Substitutions in a nanobody against a phage XkdN-like protein

The starting design is a nanobody of 116 residues, modelled against a phage XkdN-like protein from Negativicutes. It meets the target with its three binding loops, CDR1 to CDR3, and part of its framework.

Target sequence: MNLAEALLAADAGKVMKKATKDFEVKRLSGIIGEPFLLHLCQIPSRRVREIQDGAVKFDRNNKPVGADTYKLQIMLLVDGITNKDFDNREVLKHYGAGTRKDLFEKLFNAGEIADIAEQITELCGFGGEQGAAKVEEVKN

Starting design: QVQLQESGGGLVQAGGSLRLSCVASGRTLNLFLSVWFRQAPGKERKFVAAIINGKIDYAESVKGRFTISRDNAKNTVHLQMNSLKPEDTAVYYCHSQAFFTVYDYWGKGTQVTVSS

Structure prediction before any mutation:
């Protein structure tokens, strides 16, 4: 069976299903007395590329010299956290946040932001043992 | 802290070639960005070449002579340097960042000396 025949035989819904997971922020669970669960979802590949490109730093000659790691992480949170609770205007007002990004920066410490971002990148197919074997994981 | 290890530097006559390598130690890395810099004595560190998600950029002074490439099977980034000139003499540094971690990685540098 060739690849086209295999794809036609496959359930499109299963093949195209976005990866998801729940992630508990234990510090916040302790404060509120209930599990503080984030619903994490794979980010579309084109959007991952946009996040990466937007974090590249350039020198005065417009040459790429590095990336803003924090910007990568926080934008992953903005797109990869799907809980609609963080779009609630009363919640935003209560924490003095103008956007989801502002709210996340107020709610989470630096270590939590890094951990959540790592989980989202794993859902997107990066990291771990997969990373070394796959040159083009982010090219979609 | 994970360090990058550069190798392949040395002394070469003008017109010659060298191949620099930059190997990441430790955990399997999915590096979305790798950059080569160079620093001549008494000068500021300058951009040489970058590879970012398959997009490649070069300093104008090295275009057509240098080629950056990546070998993910060996966790290695290469800089092939052809048609070397005395003005290419510098310490060459490798810098990389992985998408999923707070860590950026720098090497200690490798000396390239091009004699007339």
């Amino acid at each position: 069976m060739n690849l086209a025949e295999a794809l036609l035989a496959a359930d499109a819904g299963k093949v195209m299903k976005k990866a998801t997971k729940d992630f508990e922020v234990k510090r916040l669970s302790g404060i509120i007395g209930e599990p503080f669960l984030l619903h994490l979802c794979q980010i579309p590949s084109r959007r991952v590329r946009e996040i990466q490109d937007g974090a590249v730093k350039f020198d005065r000659n417009n040459k790429p010299v590095g990336a803003d790691t924090y910007k990568l992480q926080i934008m992953l949170l903005v797109d990869g956290i799907t809980n609609k609770d963080f779009d609630n205007r009363e919640v935003l007002k209560h924490y003095g946040a103008g956007t989801r990004k502002d709210l996340f920066e107020k709610l989470f410490n630096a270590g939590e932001i890094a951990d959540i971002a790592e989980q989202i990148t794993e859902l997107c197919g990066f990291g771990g043992e997969q990373g070394a074997a796959k040159v083009e994981e982010v090219k979609n | 802290q994970v360090q990058l290890q550069e190798s392949g530097g040395g002394l070469v006559q003008a017109g010659g070639s060298l191949r620099l390598s930059c190997v990441a130690s430790g955990r399997t890395l999915n590096l979305f960005l790798s950059v080569w810099f160079r620093q001549a004595p008494g000068k500021e560190r300058k951009f040489v070449a970058a590879i970012i998600n398959g997009k490649i950029d070069y300093a104008e002074s090295v275009k057509g002579r240098f080629t950056i490439s990546r070998d993910n099977a060996k966790n290695t980034v290469h800089l092939q340097m052809n048609s070397l000139k005395p003005e290419d003499t510098a310490v060459y540094y490798c810098h990389s960042q992985a998408f999923f971690t707070v860590y950026d990685y720098w090497g200690k540098g490798t000396q390239v000396t091009v004699s007339s």

All structures and outcomes here are computed rather than measured, with binding judged from the predicted interfaces. Numbering runs sequentially along each chain, not by an antibody scheme.

Binder Phe99, in CDR3, nestles among target Val48, Gln52, Leu72, Leu76, Thr121 and Phe126, a mostly helical, largely hydrophobic patch. Binder Val35, Phe37, Phe47, Ile52 and Asp57 gather around a loop and strand at target Lys63, Pro64 and Val65. Each mutant is made from, and compared with, the best design so far, called the parent.

Problem. In CDR1, Thr28 rests on target Gly131, and Leu33 on target Gly66. Could Thr28Asn/Leu33Tyr cost the binder some of its grip?

Solution. Yes, the predicted grip loosens greatly, and the parent stays. The mutant cannot be placed reliably on the target, so its contacts offer no explanation.

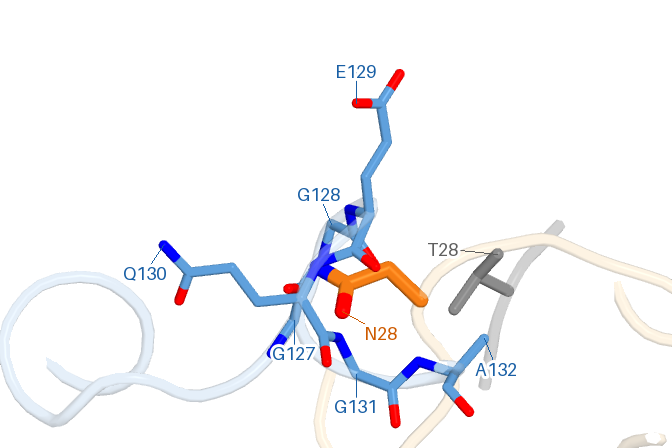
Thr28Asn overlaid on the parent's pose near target Gly127 to Ala132, with the old side chain gray, the new one orange and target residues blue. Throughout, dashed lines are the polar contacts of just the one model drawn; the description keeps to bonds found in a majority of the models.

Problem. Val35 in CDR1 touches target Val65, while Phe100 in CDR3 lies against target Thr121 and Gly127. Does binding get worse or better with Val35Trp/Phe100Leu?

Solution. Much worse, the prediction says, so neither substitution is kept. No dependable binding arrangement emerges. Tryptophan may be too bulky beside the target strand, but its effect is not isolated.

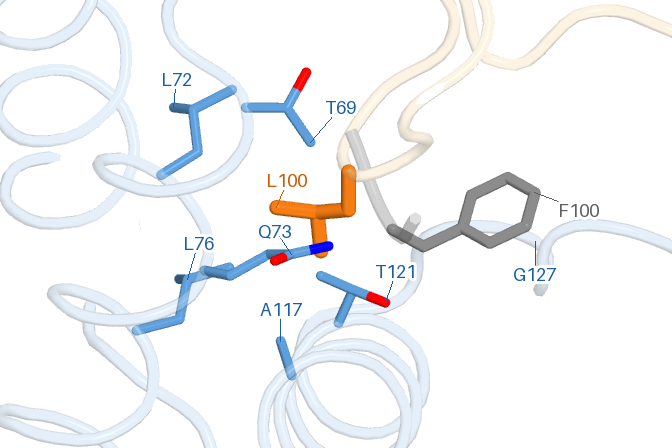
Phe100Leu, with target residues including Leu76, Thr121 and Gly127.

Problem. Asp57 in CDR2 forms a salt bridge with target Lys63 and touches Pro64 beside it. In terms of binding, is Asp57Gln an improvement or a regression?

Solution. A predicted regression, so aspartate stays. Glutamine still touches target Pro64, but the salt bridge goes, as does binder Val35's contact with target Val65. The missing negative charge plausibly contributes, and a new backbone hydrogen bond from binder Asn53 to target Arg49 does not compensate.

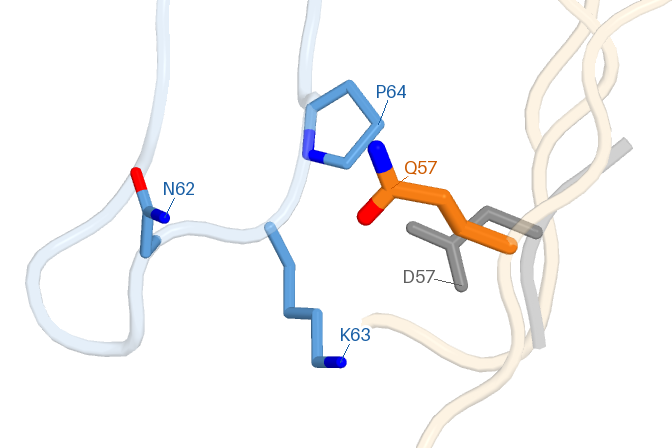
Asp57Gln beside target Asn62, Lys63 and Pro64.

Problem. Asn53 in CDR2 leans on target Arg49 and hydrogen-bonds to target Gln52. Gln97 in CDR3 hydrogen-bonds to target Thr69 and the backbone of target Ala67. Does Asn53His/Gln97Phe improve or worsen binding?

Solution. It improves predicted binding, and this mutant becomes the parent. The pose shifts: His53 packs against target Arg49 and Gln52 and hydrogen-bonds to Gln52 and Asp53, while Phe97 covers target Gly66 and Ala67. Histidine's polar ring seems suited to this polar helix face, though either substitution could supply the gain.

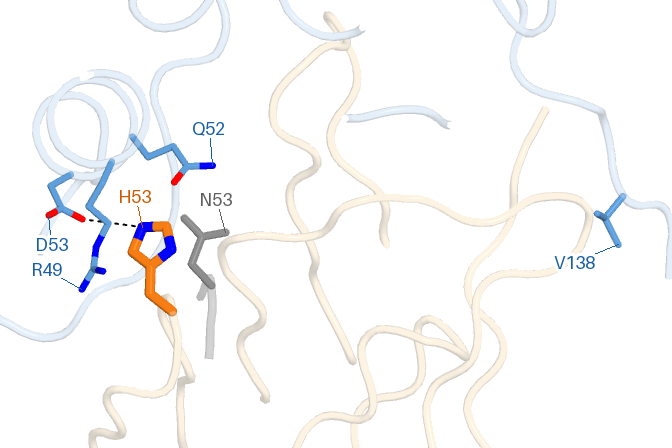
Asn53His with target Arg49, Gln52 and Asp53.

Problem. Lys55 in CDR2 only grazes target Arg49. What does Lys55Trp do to affinity?

Solution. Nothing meaningful: predicted affinity holds steady, and the parent is retained. Tryptophan finds no lasting partner, and binder Ile52 slips off target Pro64. Position 55 probably lies too far out to contribute much.

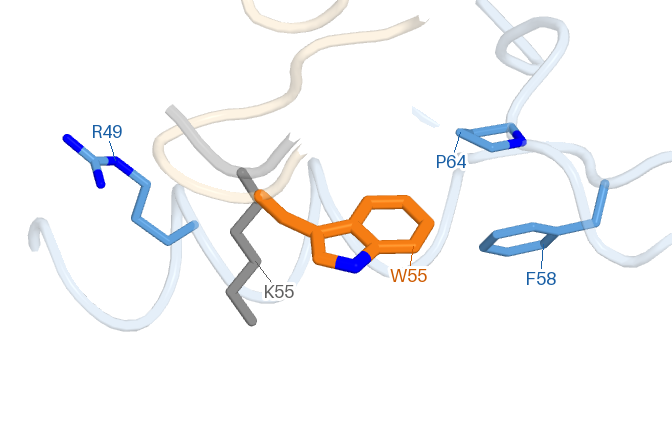
Lys55Trp with target Arg49, Phe58 and Pro64.

Problem. Asn30 in CDR1 sits against target Phe126. Could Asn30Ser cost the binder some grip?

Solution. No, the modelled grip stays as before, and so does the parent. Serine also reaches target Phe126, suggesting that either small polar residue serves. Binder His53 loses its hydrogen bond to target Asp53 without evident cost.

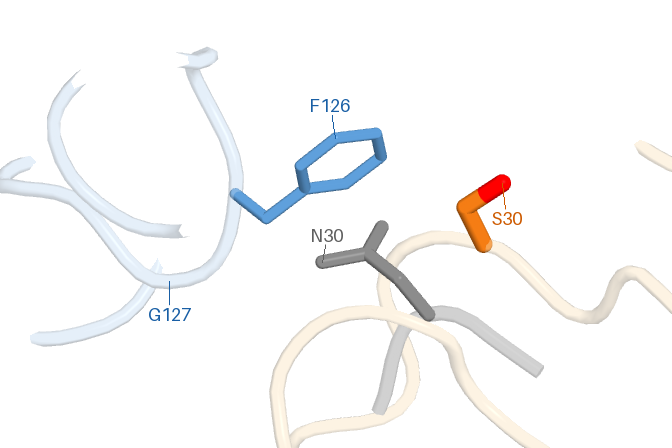
Asn30Ser beside target Phe126 and Gly127.

Problem. Leu33 in CDR1 touches target Gly66, and Ile52 in CDR2 spans target Val56 and Pro64. Does binding get worse or better with Leu33Phe/Ile52Thr?

Solution. Worse, by prediction, and the pair is dropped. Phe33 spreads across target Pro64, Val65 and Gly66, but Thr52 holds no stable contact. Target Lys63 also loses its packing with binder Asp57 and lies near the binder's own Lys63. Charge repulsion and lost hydrophobic packing may both contribute.

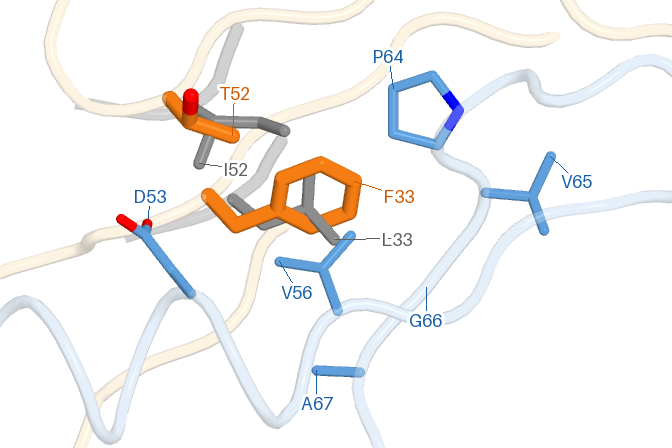
Leu33Phe/Ile52Thr with target Val56, Pro64, Val65 and Gly66.

Problem. In the current parent, Val102 in CDR3 merely brushes target Thr69, Gln73 and Ala114. Is Val102His an improvement or a regression in binding?

Solution. A predicted improvement, carried forward in the new parent. His102 fits against target Gln73, Leu76 and Ala117, hydrogen-bonds to target Thr121 and makes a backbone hydrogen bond to target Thr69. Binder Phe100 also gains contact with target Glu122. The larger, polar ring probably fills space between the helices and reaches partners that valine cannot.

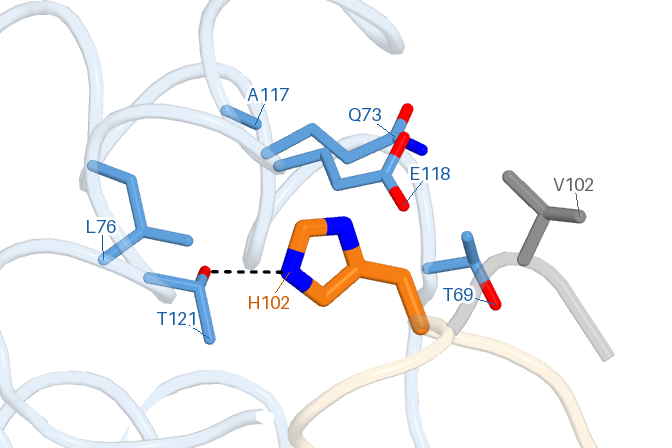
Val102His, with the earlier binder overlaid on the new pose, among target Thr69, Gln73, Leu76, Ala117 and Thr121.

Problem. Ala50 in CDR2 makes glancing contact with target Pro64. What does Ala50Leu do to affinity?

Solution. It lowers predicted affinity sharply, so alanine stays. Leucine does press against the proline, but binder Val35, Ile52 and Asp57 lose their packing with target Val65, Val56 and Lys63, respectively. The extra bulk seems to wedge the surfaces apart.

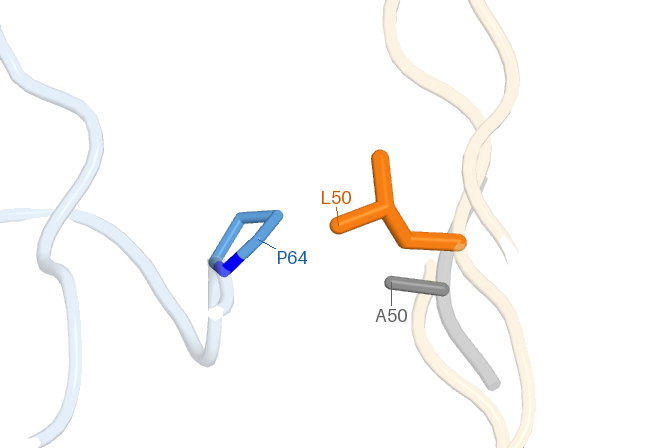
Ala50Leu beside target Pro64.

Problem. Neither Thr28 in CDR1 nor Ala98 in CDR3 now touches the target consistently. Does Thr28Gly/Ala98Asp improve or worsen binding?

Solution. It improves computed binding, and both substitutions join the parent. Gly28 only skims target Gly127, and Asp98 has no regular partner. Elsewhere, binder His95 gains a hydrogen bond to the backbone of target Val65, binder Phe97 trades target Gly66 for Leu72, and binder Phe32 leaves target Ala67 and Leu72. Direct contacts do not explain the gain, which may come from the loops settling differently.

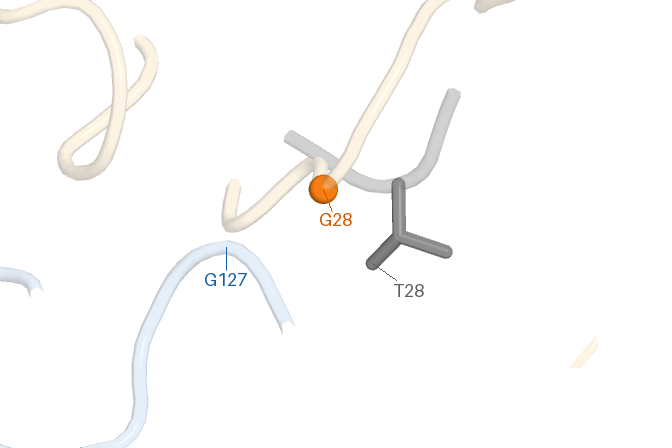
Thr28Gly near target Gly127.

Problem. Phe32 in CDR1 lies against target Gln52. Could Phe32Lys cost the binder some grip?

Solution. Yes, the predicted grip loosens, and phenylalanine stays. Lysine finds no firm contact. Binder His53 loses its packing with target Gln52 and its hydrogen bond to target Asp53, and binder Phe99 leaves target Val48. The aromatic ring likely helps hold its neighbours in place, which a flexible, charged chain does poorly.

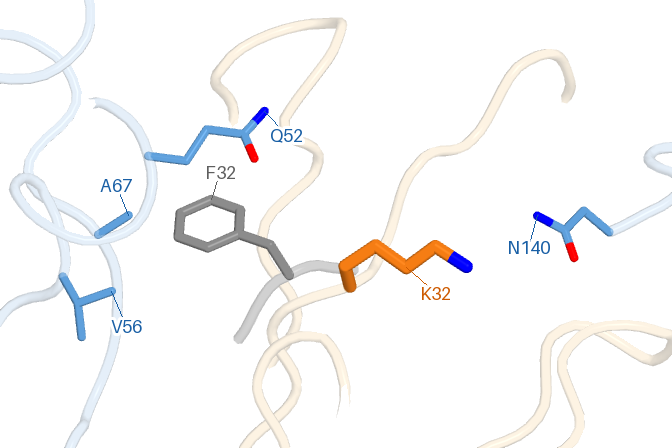
Phe32Lys with target Gln52, Val56 and Ala67.

Problem. Ile52 in CDR2 contacts target Val56 and Pro64, and Phe97 in CDR3 contacts target Ala67, Thr69 and Leu72. Does binding get worse or better with Ile52His/Phe97Ser?

Solution. Most likely neither, according to the prediction, so the parent stands. His52 just reaches target Asp53, and Ser97 hydrogen-bonds to the backbone of target Ala67. Binder Asp57 loses its salt bridge, but binder Phe32 regains target Ala67 and Leu72, and binder Leu33 meets target Pro64. These gains may offset the losses.

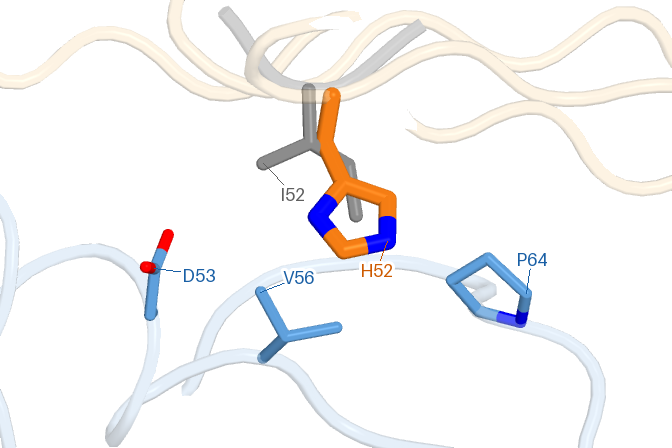
Ile52His with target Asp53, Val56 and Pro64.

Problem. Phe100 in CDR3 now rests on the target loop at Phe126 and Gly127. In terms of binding, is Phe100Gly an improvement or a regression?

Solution. An improvement in the model, and this mutant becomes the parent. Glycine has only faint contact with target Thr121 and Phe126, so packing does not explain the result. Removing the ring may ease crowding or free the backbone beside binder Phe99.

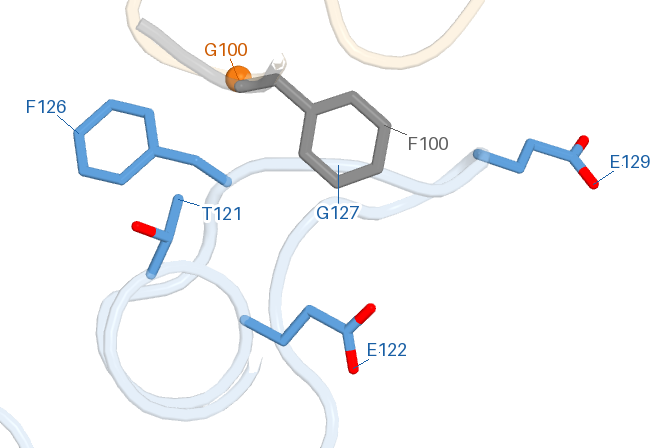
Phe100Gly with target Thr121, Phe126 and Gly127.

Problem. Val35 in CDR1 meets target Val65, and Ile52 in CDR2 still spans target Val56 and Pro64. Does Val35Lys/Ile52Val improve or worsen binding?

Solution. It worsens predicted binding, and the parent is unchanged. Lys35 packs against target Val65 and hydrogen-bonds to its backbone, while binder His95 loses its own bond there. Val52 keeps target Pro64 but not Val56, and binder His102 leaves target Leu76. A charge beside a hydrophobic strand, or the thinner packing, may outweigh a new backbone hydrogen bond between binder Gly28 and target Gly127.

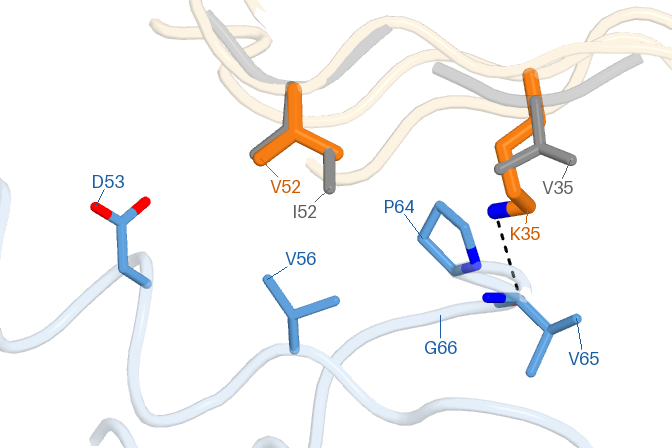
Val35Lys/Ile52Val with target Val56, Pro64 and Val65.

Problem. His53 in CDR2 engages target Arg49, Gln52 and Asp53, while Phe97 in CDR3 covers target Ala67, Thr69 and Leu72. What does His53Asn/Phe97His do to affinity?

Solution. It lowers predicted affinity, so neither substitution is adopted. His97 keeps phenylalanine's partners, but Asn53 no longer reaches target Asp53. Binder His95 and His102 also lose hydrogen bonds to target Val65 and Gln73, respectively. A weakened polar network is a plausible cause, though the substitutions cannot be separated.

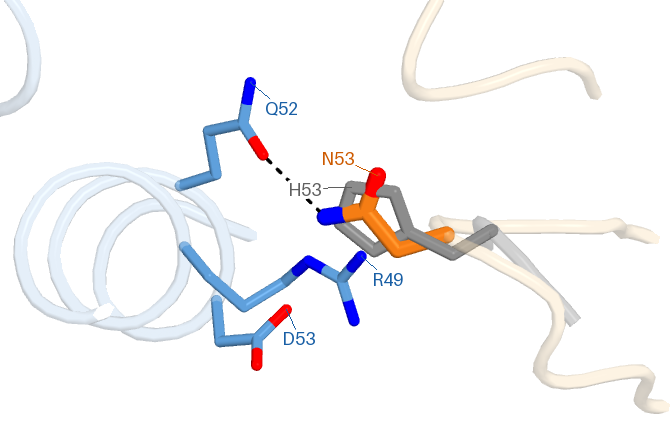
His53Asn with target Arg49, Gln52 and Asp53.

The best design overall carries Thr28Gly/Asn53His/Gln97Phe/Ala98Asp/Phe100Gly/Val102His. It is predicted to bind far better than the starting design, with a confidently modelled interface.

Final design: QVQLQESGGGLVQAGGSLRLSCVASGRGLNLFLSVWFRQAPGKERKFVAAIIHGKIDYAESVKGRFTISRDNAKNTVHLQMNSLKPEDTAVYYCHSFDFGTHYDYWGKGTQVTVSS

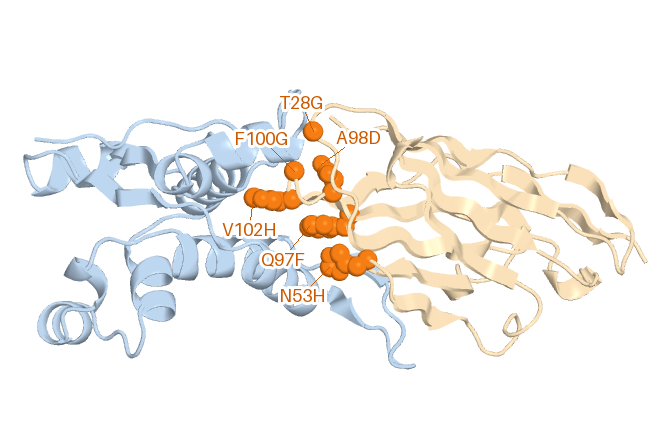
The whole final complex, with the target pale blue, the binder pale orange and side chains that differ from the start as orange spheres.

Against the target's helices, the predictions favor rings on the binder: Phe99 in the hydrophobic patch, Phe32 against target Gln52, and His102 combining packing with hydrogen bonds. Binder His53 with Phe97, and Gly28 with Asp98, are supported as pairs. At position 100, glycine is preferred to phenylalanine despite touching less.

Along the target's loop and strand, the predictions favor a small residue at binder position 50, a negative charge at 57 facing target Lys63, and hydrophobic packing from Val35, Phe37, Phe47 and Ile52, although Ile52 and Phe97 can be replaced together without clear cost. They argue against bulk at 50, lysine at 32 and, less certainly because those substitutions come paired, large or charged side chains at 35.